# Minibinder design against a Methanospirillum acylphosphatase

The target is an acylphosphatase from Methanospirillum, an enzyme of the family that hydrolyzes acyl phosphates.

Target sequence: MNTNKKKIVIRGSKVHEVGYRVFLLNCALKAGLSGFSASNQISPEYTQIINVCIEGDNDSIKDFEKEIRENWLVKALVDEISTHPYNKRVINIQDFIQLLYIEILNRALHF

The site spans a loop and helix from E17 to N26, a largely hydrophobic helical stretch from I97 to L109, and the loop residues L73, K75 and F111. The binder has 64 residues and meets it with three strands, a helix and loops.

Starting binder: MKLSEYGGEIFLLSLAYQPDIEEIRNDPNAIVLLKTKDGILIVPASEVDLEDLEIAKDNFDKIA

Modelled complex:
């Protein structure tokens, strides 16, 4: 079955340090995405950015976009969610889960 | 259990998104890490009182 790829950019004044990447991961799992990554990026204009790369069949991508646009984190201040075509490799979602857990554990131990 | 008595920092460790603190306490896979000067303690979230679990959740959100 053919899959598609998208890049979703979440911009806002407060989208970092509110658990957003874990929320997005759970949306991706619920939607059935096969590929998923989320990474934080700092903009020089006080805008916080999350870059989200996804891969899955069209129904899974549609479900993911619906979930992230209809449900939001109470602590987050989101200005814009935009979706773009993407043609680069997207990490397998199970691999991303392991990398994220390692990152979080390391940050907790050095907090 | 009142982990705040140990001095140090407490963190939730869970990749399940659960906005309700009671759902976190009821999740058998959710654990809390306590980092002290003497070492690390790991306990199930169900054994942590709600006040400390809130702190652990807030700290987790800062690094997730």
């Amino acid at each position: 079955m053919n899959t598609n790829k998208k890049k979703i950019v979440i911009r806002g004044s407060k989208v970092h340090e509110v658990g957003y990447r874990v929320f997005l991961l759970n949306c991706a799992l619920k939607a059935g995405l096969s590929g998923f990554s989320a990474s934080n990026q700092i903009s020089p204009e006080y805008t916080q950015i999350i870059n989200v790369c996804i891969e899955g069949d069209n129904d899974s991508i549609k479900d993911f976009e619906k979930e992230i646009r209809e449900n939001w984190l109470v602590k987050a201040l989101v200005d814009e969610i935009s979706t773009h075509p993407y043609n680069k490799r997207v990490i397998n979602i199970q691999d991303f889960i392991q990398l994220l857990y390692i990152e979080i554990l390391n940050r907790a131990l050095h907090f | 259990m009142k982990l705040s008595e140990y001095g140090g920092e407490i963190f939730l460790l869970s990749l399940a998104y659960q906005p309700d603190i009671e759902e976190i306490r009821n999740d058998p896979n959710a654990i809390v890490l306590l980092k002290t000067k003497d070492g690390i303690l790991i306990v199930p979230a169900s054994e942590v009182d709600l006040e400390d679990l809130e702190i652990a959740k807030d700290n987790f959100d800062k690094i997730a």

All structures and outcomes here are computed predictions, and none comes from an assay. Each candidate is made from the template, meaning the best design so far, and compared with it. Edits always refer to binder residues.

## L15->W/L33->R

Loop residue L15 rests against target L25, L100 and Y101, and its backbone hydrogen-bonds to N26. L33, on strand 2, contacts target L109. Computed binding drops sharply, and the edits are discarded. The candidate cannot be placed reliably on the target. Tryptophan may be too bulky, or arginine too polar for a leucine partner.

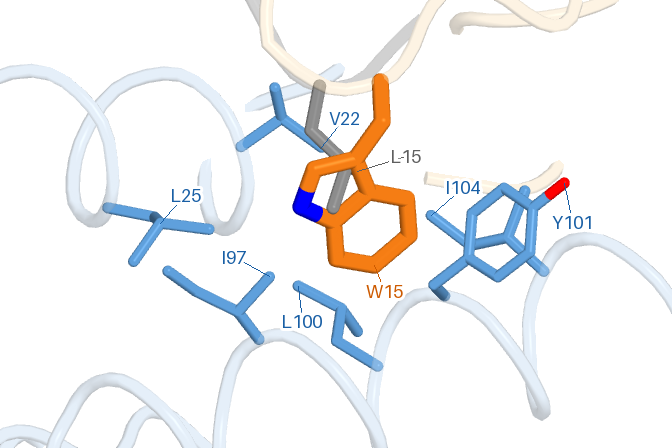
L15->W near target L25, L100 and Y101, with the old side chain in gray, the new one in orange and target residues in blue. The close-ups each come from a single predicted structure, whose polar contacts are dashed; some don't hold up in repeat predictions, and the text doesn't count them.

## K35->R/F60->R

K35, on strand 2, lies against target L109 and hydrogen-bonds to its backbone. F60, on helix 2, touches target V22 and I104. The pair comes out ahead in the prediction and becomes the template.

R35 stays against L109 but bonds to the backbone of target A108, while R60 keeps both hydrophobic partners. Binder I63 and A64 form new backbone hydrogen bonds with target R21, although binder D61 loses a salt bridge to K75. Arginine's long stem may suit these nonpolar contacts, but neither edit can be credited alone.

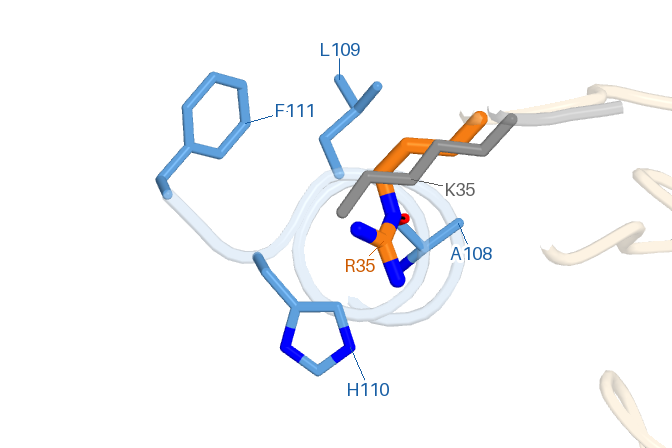
K35->R beside target A108, L109, H110 and F111.

## Y17->I

Loop residue Y17 touches target F23, N26 and L73, with a backbone hydrogen bond to N26. The calculation strongly disfavors isoleucine, so tyrosine stays. I17 touches V22, F23 and N26 but loses L73 and the hydrogen bond. A short, branched side chain probably cannot replace the reach and flat face of the ring.

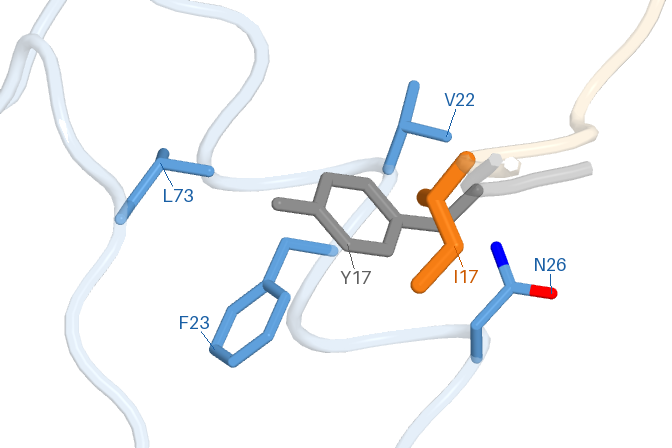
Y17->I with target V22, F23, N26 and L73.

## S14->L/Y17->R

Loop residue S14 only grazes target Y101, while Y17 lies against target F23, N26 and L73. This candidate falls far behind in the prediction and is dropped. It yields no dependable complex to inspect. Losing the ring at 17 is a plausible cause, though leucine at 14 may contribute.

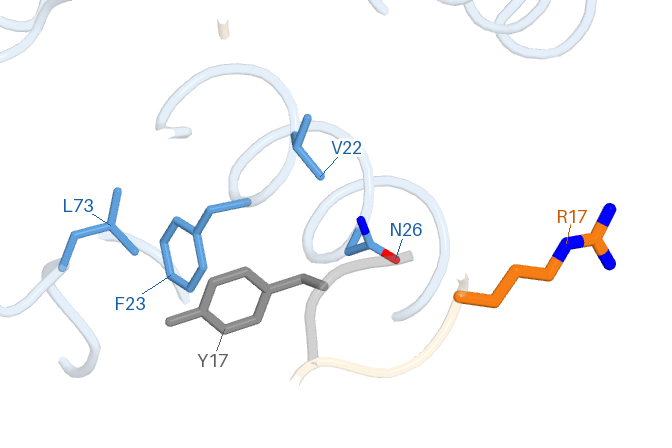
Y17->R laid onto the template's pose, near target V22, F23, N26 and L73.

## L15->F/Y17->S

In this template, L15 contacts target L25, I97, L100 and Y101, and Y17 covers the neighboring F23 patch. The edits are expected to hurt and are not kept. F15 adds contacts with target V22 and I104, while S17 makes only a hydrogen bond to N26. The lost aromatic packing at 17, crowding at 15, or both could be responsible.

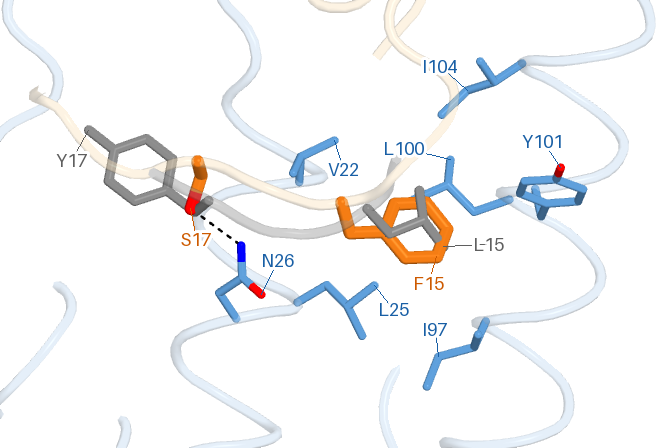
L15->F/Y17->S with target V22, L25, N26, I97, L100, Y101 and I104.

## L13->F/I31->V

L13, on strand 1, leans on target Y101, which I31 on strand 2 just brushes. Computed binding is about unchanged, and the template stands. F13 extends to target I104 and L105, V31 has no consistent partner, and binder A64 loses target I104. There seems to be room for a ring at 13, but the pair brings no net benefit.

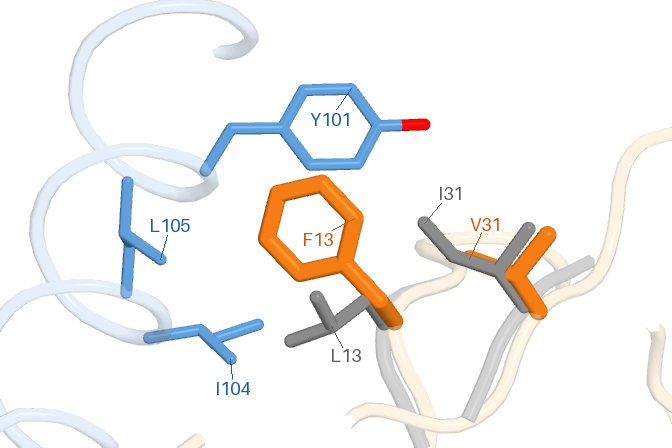
L13->F/I31->V beside target Y101, I104 and L105.

## R35->F

R35 hydrogen-bonds to the backbone of target A108 and lies along L109. Phenylalanine is expected to hurt badly and is rejected. The prediction settles on no trustworthy binding mode. Backbone carbonyls at the end of a helix are natural hydrogen-bond acceptors, and the likely problem is that a phenyl ring offers them no donor.

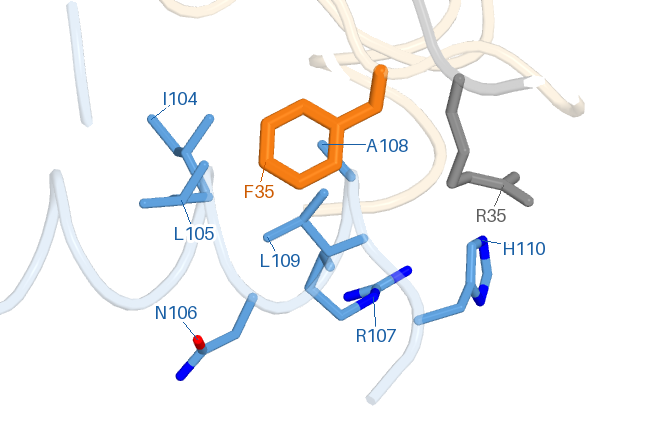
R35->F laid onto the template's pose, near target I104 through H110.

## A64->K

A64, the binder's last residue, touches target I104 and makes a backbone-to-backbone hydrogen bond with R21. Computed binding goes down steeply, so alanine remains. The position of this candidate on the target is uncertain. A long, charged side chain may not fit where the methyl group tucks against I104.

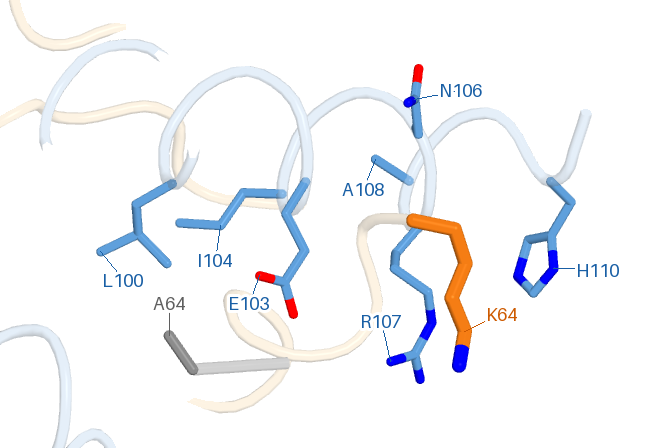
A64->K laid onto the template's pose, near target L100, E103, I104 and R107.

## F11->Y/L15->V

F11, on strand 1, contacts target A108, and L15 sits among target L25, I97, L100 and Y101. The calculation favors the pair, which becomes the template.

Y11 keeps A108. V15 gives up I97 but holds its other partners and the backbone bond to N26, and binder A64 gains a backbone bond with target V22. A smaller residue at 15 may let the binder seat better, though the added hydroxyl at 11 could also matter.

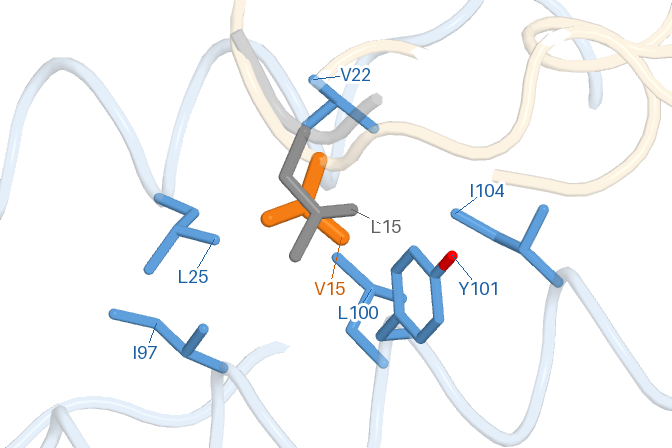
L15->V among target V22, L25, I97, L100, Y101 and I104.

## E9->K/Y11->F

On strand 1, E9 hydrogen-bonds to target H110 and Y11 contacts target A108. The candidate comes out far behind in the prediction and is set aside. K9 finds no lasting partner, F11 still touches A108, and binder A64 loses its bond to target V22. The charge reversal is a reasonable suspect, but its effect cannot be separated from removing the hydroxyl.

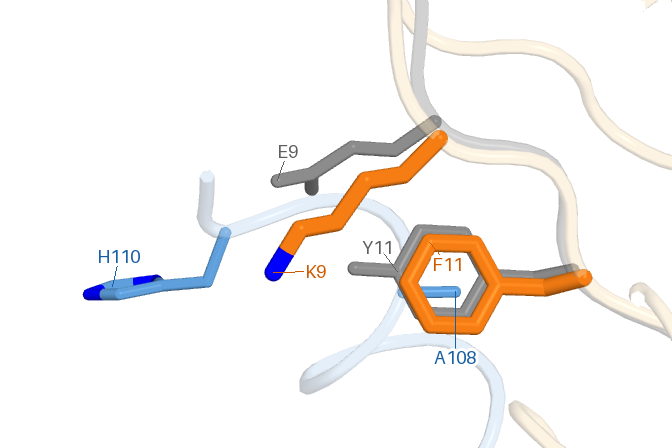
E9->K/Y11->F near target A108 and H110.

## Q18->Y

Binder Q18 sits in a loop and has no persistent contact with the target. Computed binding goes up, and tyrosine joins the template. Y18 also stays clear of the target, so contacts do not explain the gain. An indirect effect on the loop carrying binder residues 15 and 17 is possible.

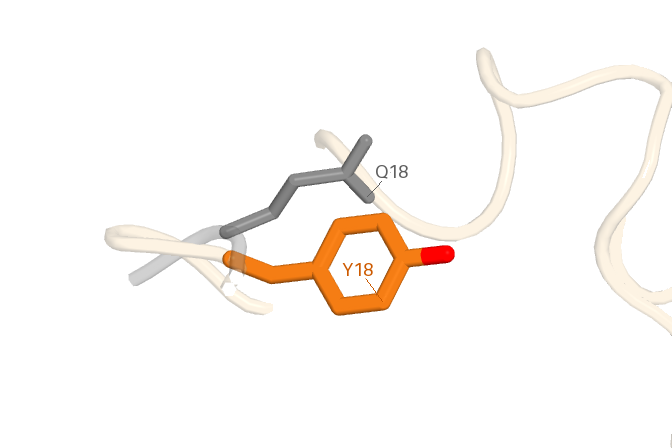
Q18->Y, with no target residue close enough to be drawn.

## D61->E/I63->F

On helix 2, D61 lies against target V18 and G19 and bonds to the G19 backbone. I63 contacts target E103, I104 and R107, and its backbone bonds to R21. The calculation disfavors the pair, leaving the template unchanged.

E61 adds a backbone bond to V18, and F63 trades E103 for A108. Binder A64 gains a bond to target R21 but loses I104 and its bond to V22. The larger side chains may displace the binder's tail.

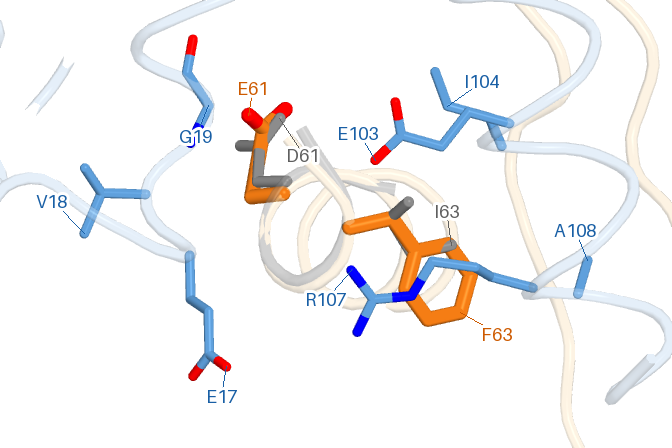
D61->E/I63->F with target E17, V18, G19, E103, I104, R107 and A108.

## I31->T

I31 makes only glancing contact with target Y101. Threonine is expected to help and is carried forward. T31 is just as marginal, while binder R35 loses contact with target H110 and A64 loses its bond to target V22. The contacts do not account for the result. Threonine suits strands and may simply be more comfortable at a partly exposed edge.

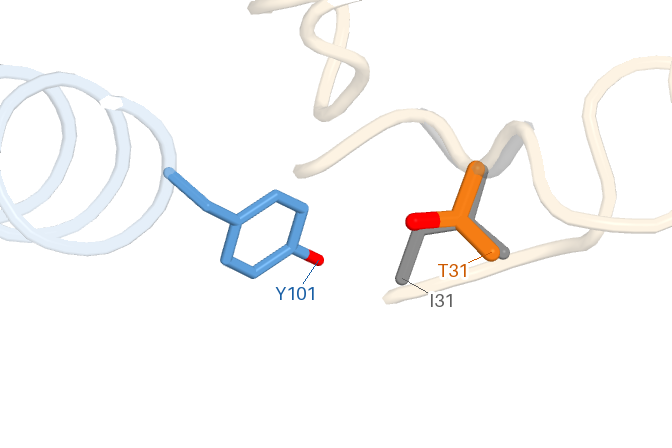
I31->T beside target Y101.

## V15->F

V15 nestles against target L25, L100 and Y101. With phenylalanine, computed binding falls a long way, so valine is retained.

F15 reaches target V22 and I104 and bonds to N26 through its backbone, but leaves L25. Binder L13, L33 and A64 lose their respective contacts with target L105, L109 and I104. The ring probably shifts the rest of the binder out of place, which fits the earlier candidates with large aromatics here.

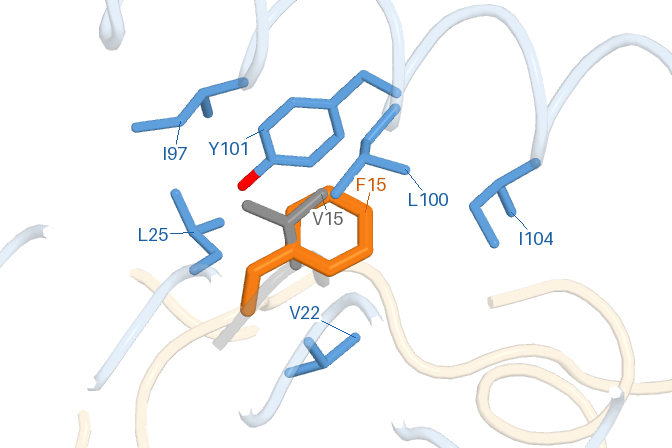
V15->F among target V22, L25, I97, L100, Y101 and I104.

## Y11->L/R35->K

Y11 touches target A108, while R35 bonds to that residue's backbone and lies against target L109 and F111. The pair comes out behind in the prediction and is not adopted. L11 contacts both I104 and A108, but K35 only skims A108 and H110, and binder L33 loses L109. Lysine may anchor this helix end less well than arginine, although the edit at 11 could share the blame.

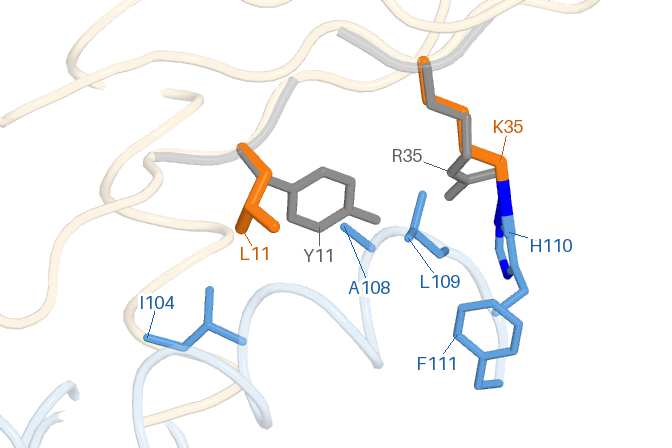
Y11->L/R35->K near target I104, A108, L109, H110 and F111.

## L13->G

L13 lies against target Y101 and L105. Glycine is heavily disfavored by the calculation, and leucine stays. G13 hardly reaches Y101, and binder L33 and A64 lose target L109 and I104. Removing the side chain probably leaves a hydrophobic gap and may also loosen the strand.

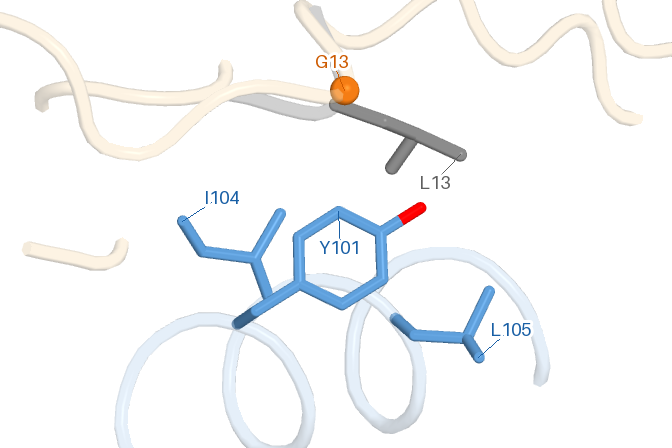
L13->G beside target Y101, I104 and L105.

## L12->K/A64->F

L12, on strand 1, lightly touches target I104. A64 rests on that same residue and bonds to the backbone of target R21. The edits are expected to hurt greatly and are discarded. No convincing complex emerges. Bulk at 64 would fit the earlier lysine result, but a charge at 12 could also disturb the binder's fold.

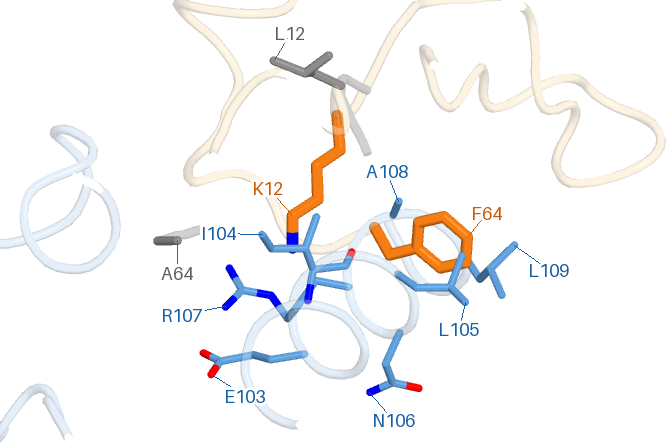
L12->K/A64->F laid onto the template's pose, near target E103 through L109.

## The final design

The best design overall is the template reached with I31->T, and it carries F11->Y/L15->V/Q18->Y/I31->T/K35->R/F60->R. It comes out far ahead of the starting binder in the prediction, and its interface is modelled with confidence.

Final binder: MKLSEYGGEIYLLSVAYYPDIEEIRNDPNATVLLRTKDGILIVPASEVDLEDLEIAKDNRDKIA

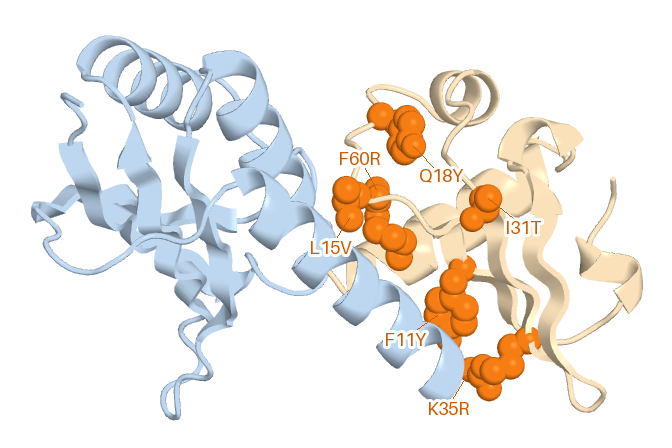
The whole final complex, with the target in pale blue, the binder in pale orange and side chains that differ from the start as orange spheres.

## What this target wants from a binder

The predictions favor closely fitted hydrophobic side chains along the target's helices. Binder position 15 suits a compact residue such as valine against L25, L100 and Y101. Position 13 needs a substantial nonpolar side chain against Y101 and L105, and position 17 does best with tyrosine against F23 and N26. Binder Y11, L33 and I40 cover target A108 and L109.

Polar contacts frame this patch. Arginine is preferred at 35, where it bonds to the target's A108 backbone. Binder D58 forms a salt bridge with target K75, R60 lies against V22 and I104, and D61, I63 and a small A64 make backbone hydrogen bonds with target V18, G19 and R21. Binder Y18 and T31 are favored despite little or no direct contact.

The predictions argue against large aromatics at 15, glycine at 13, losing the ring at 17, phenylalanine at 35 and bulk at 64. Reversing the charge at 9 is also suspect, though it appears only in a paired edit. A residue that touches more of the target is not necessarily favored, especially when its neighbors lose their own contacts.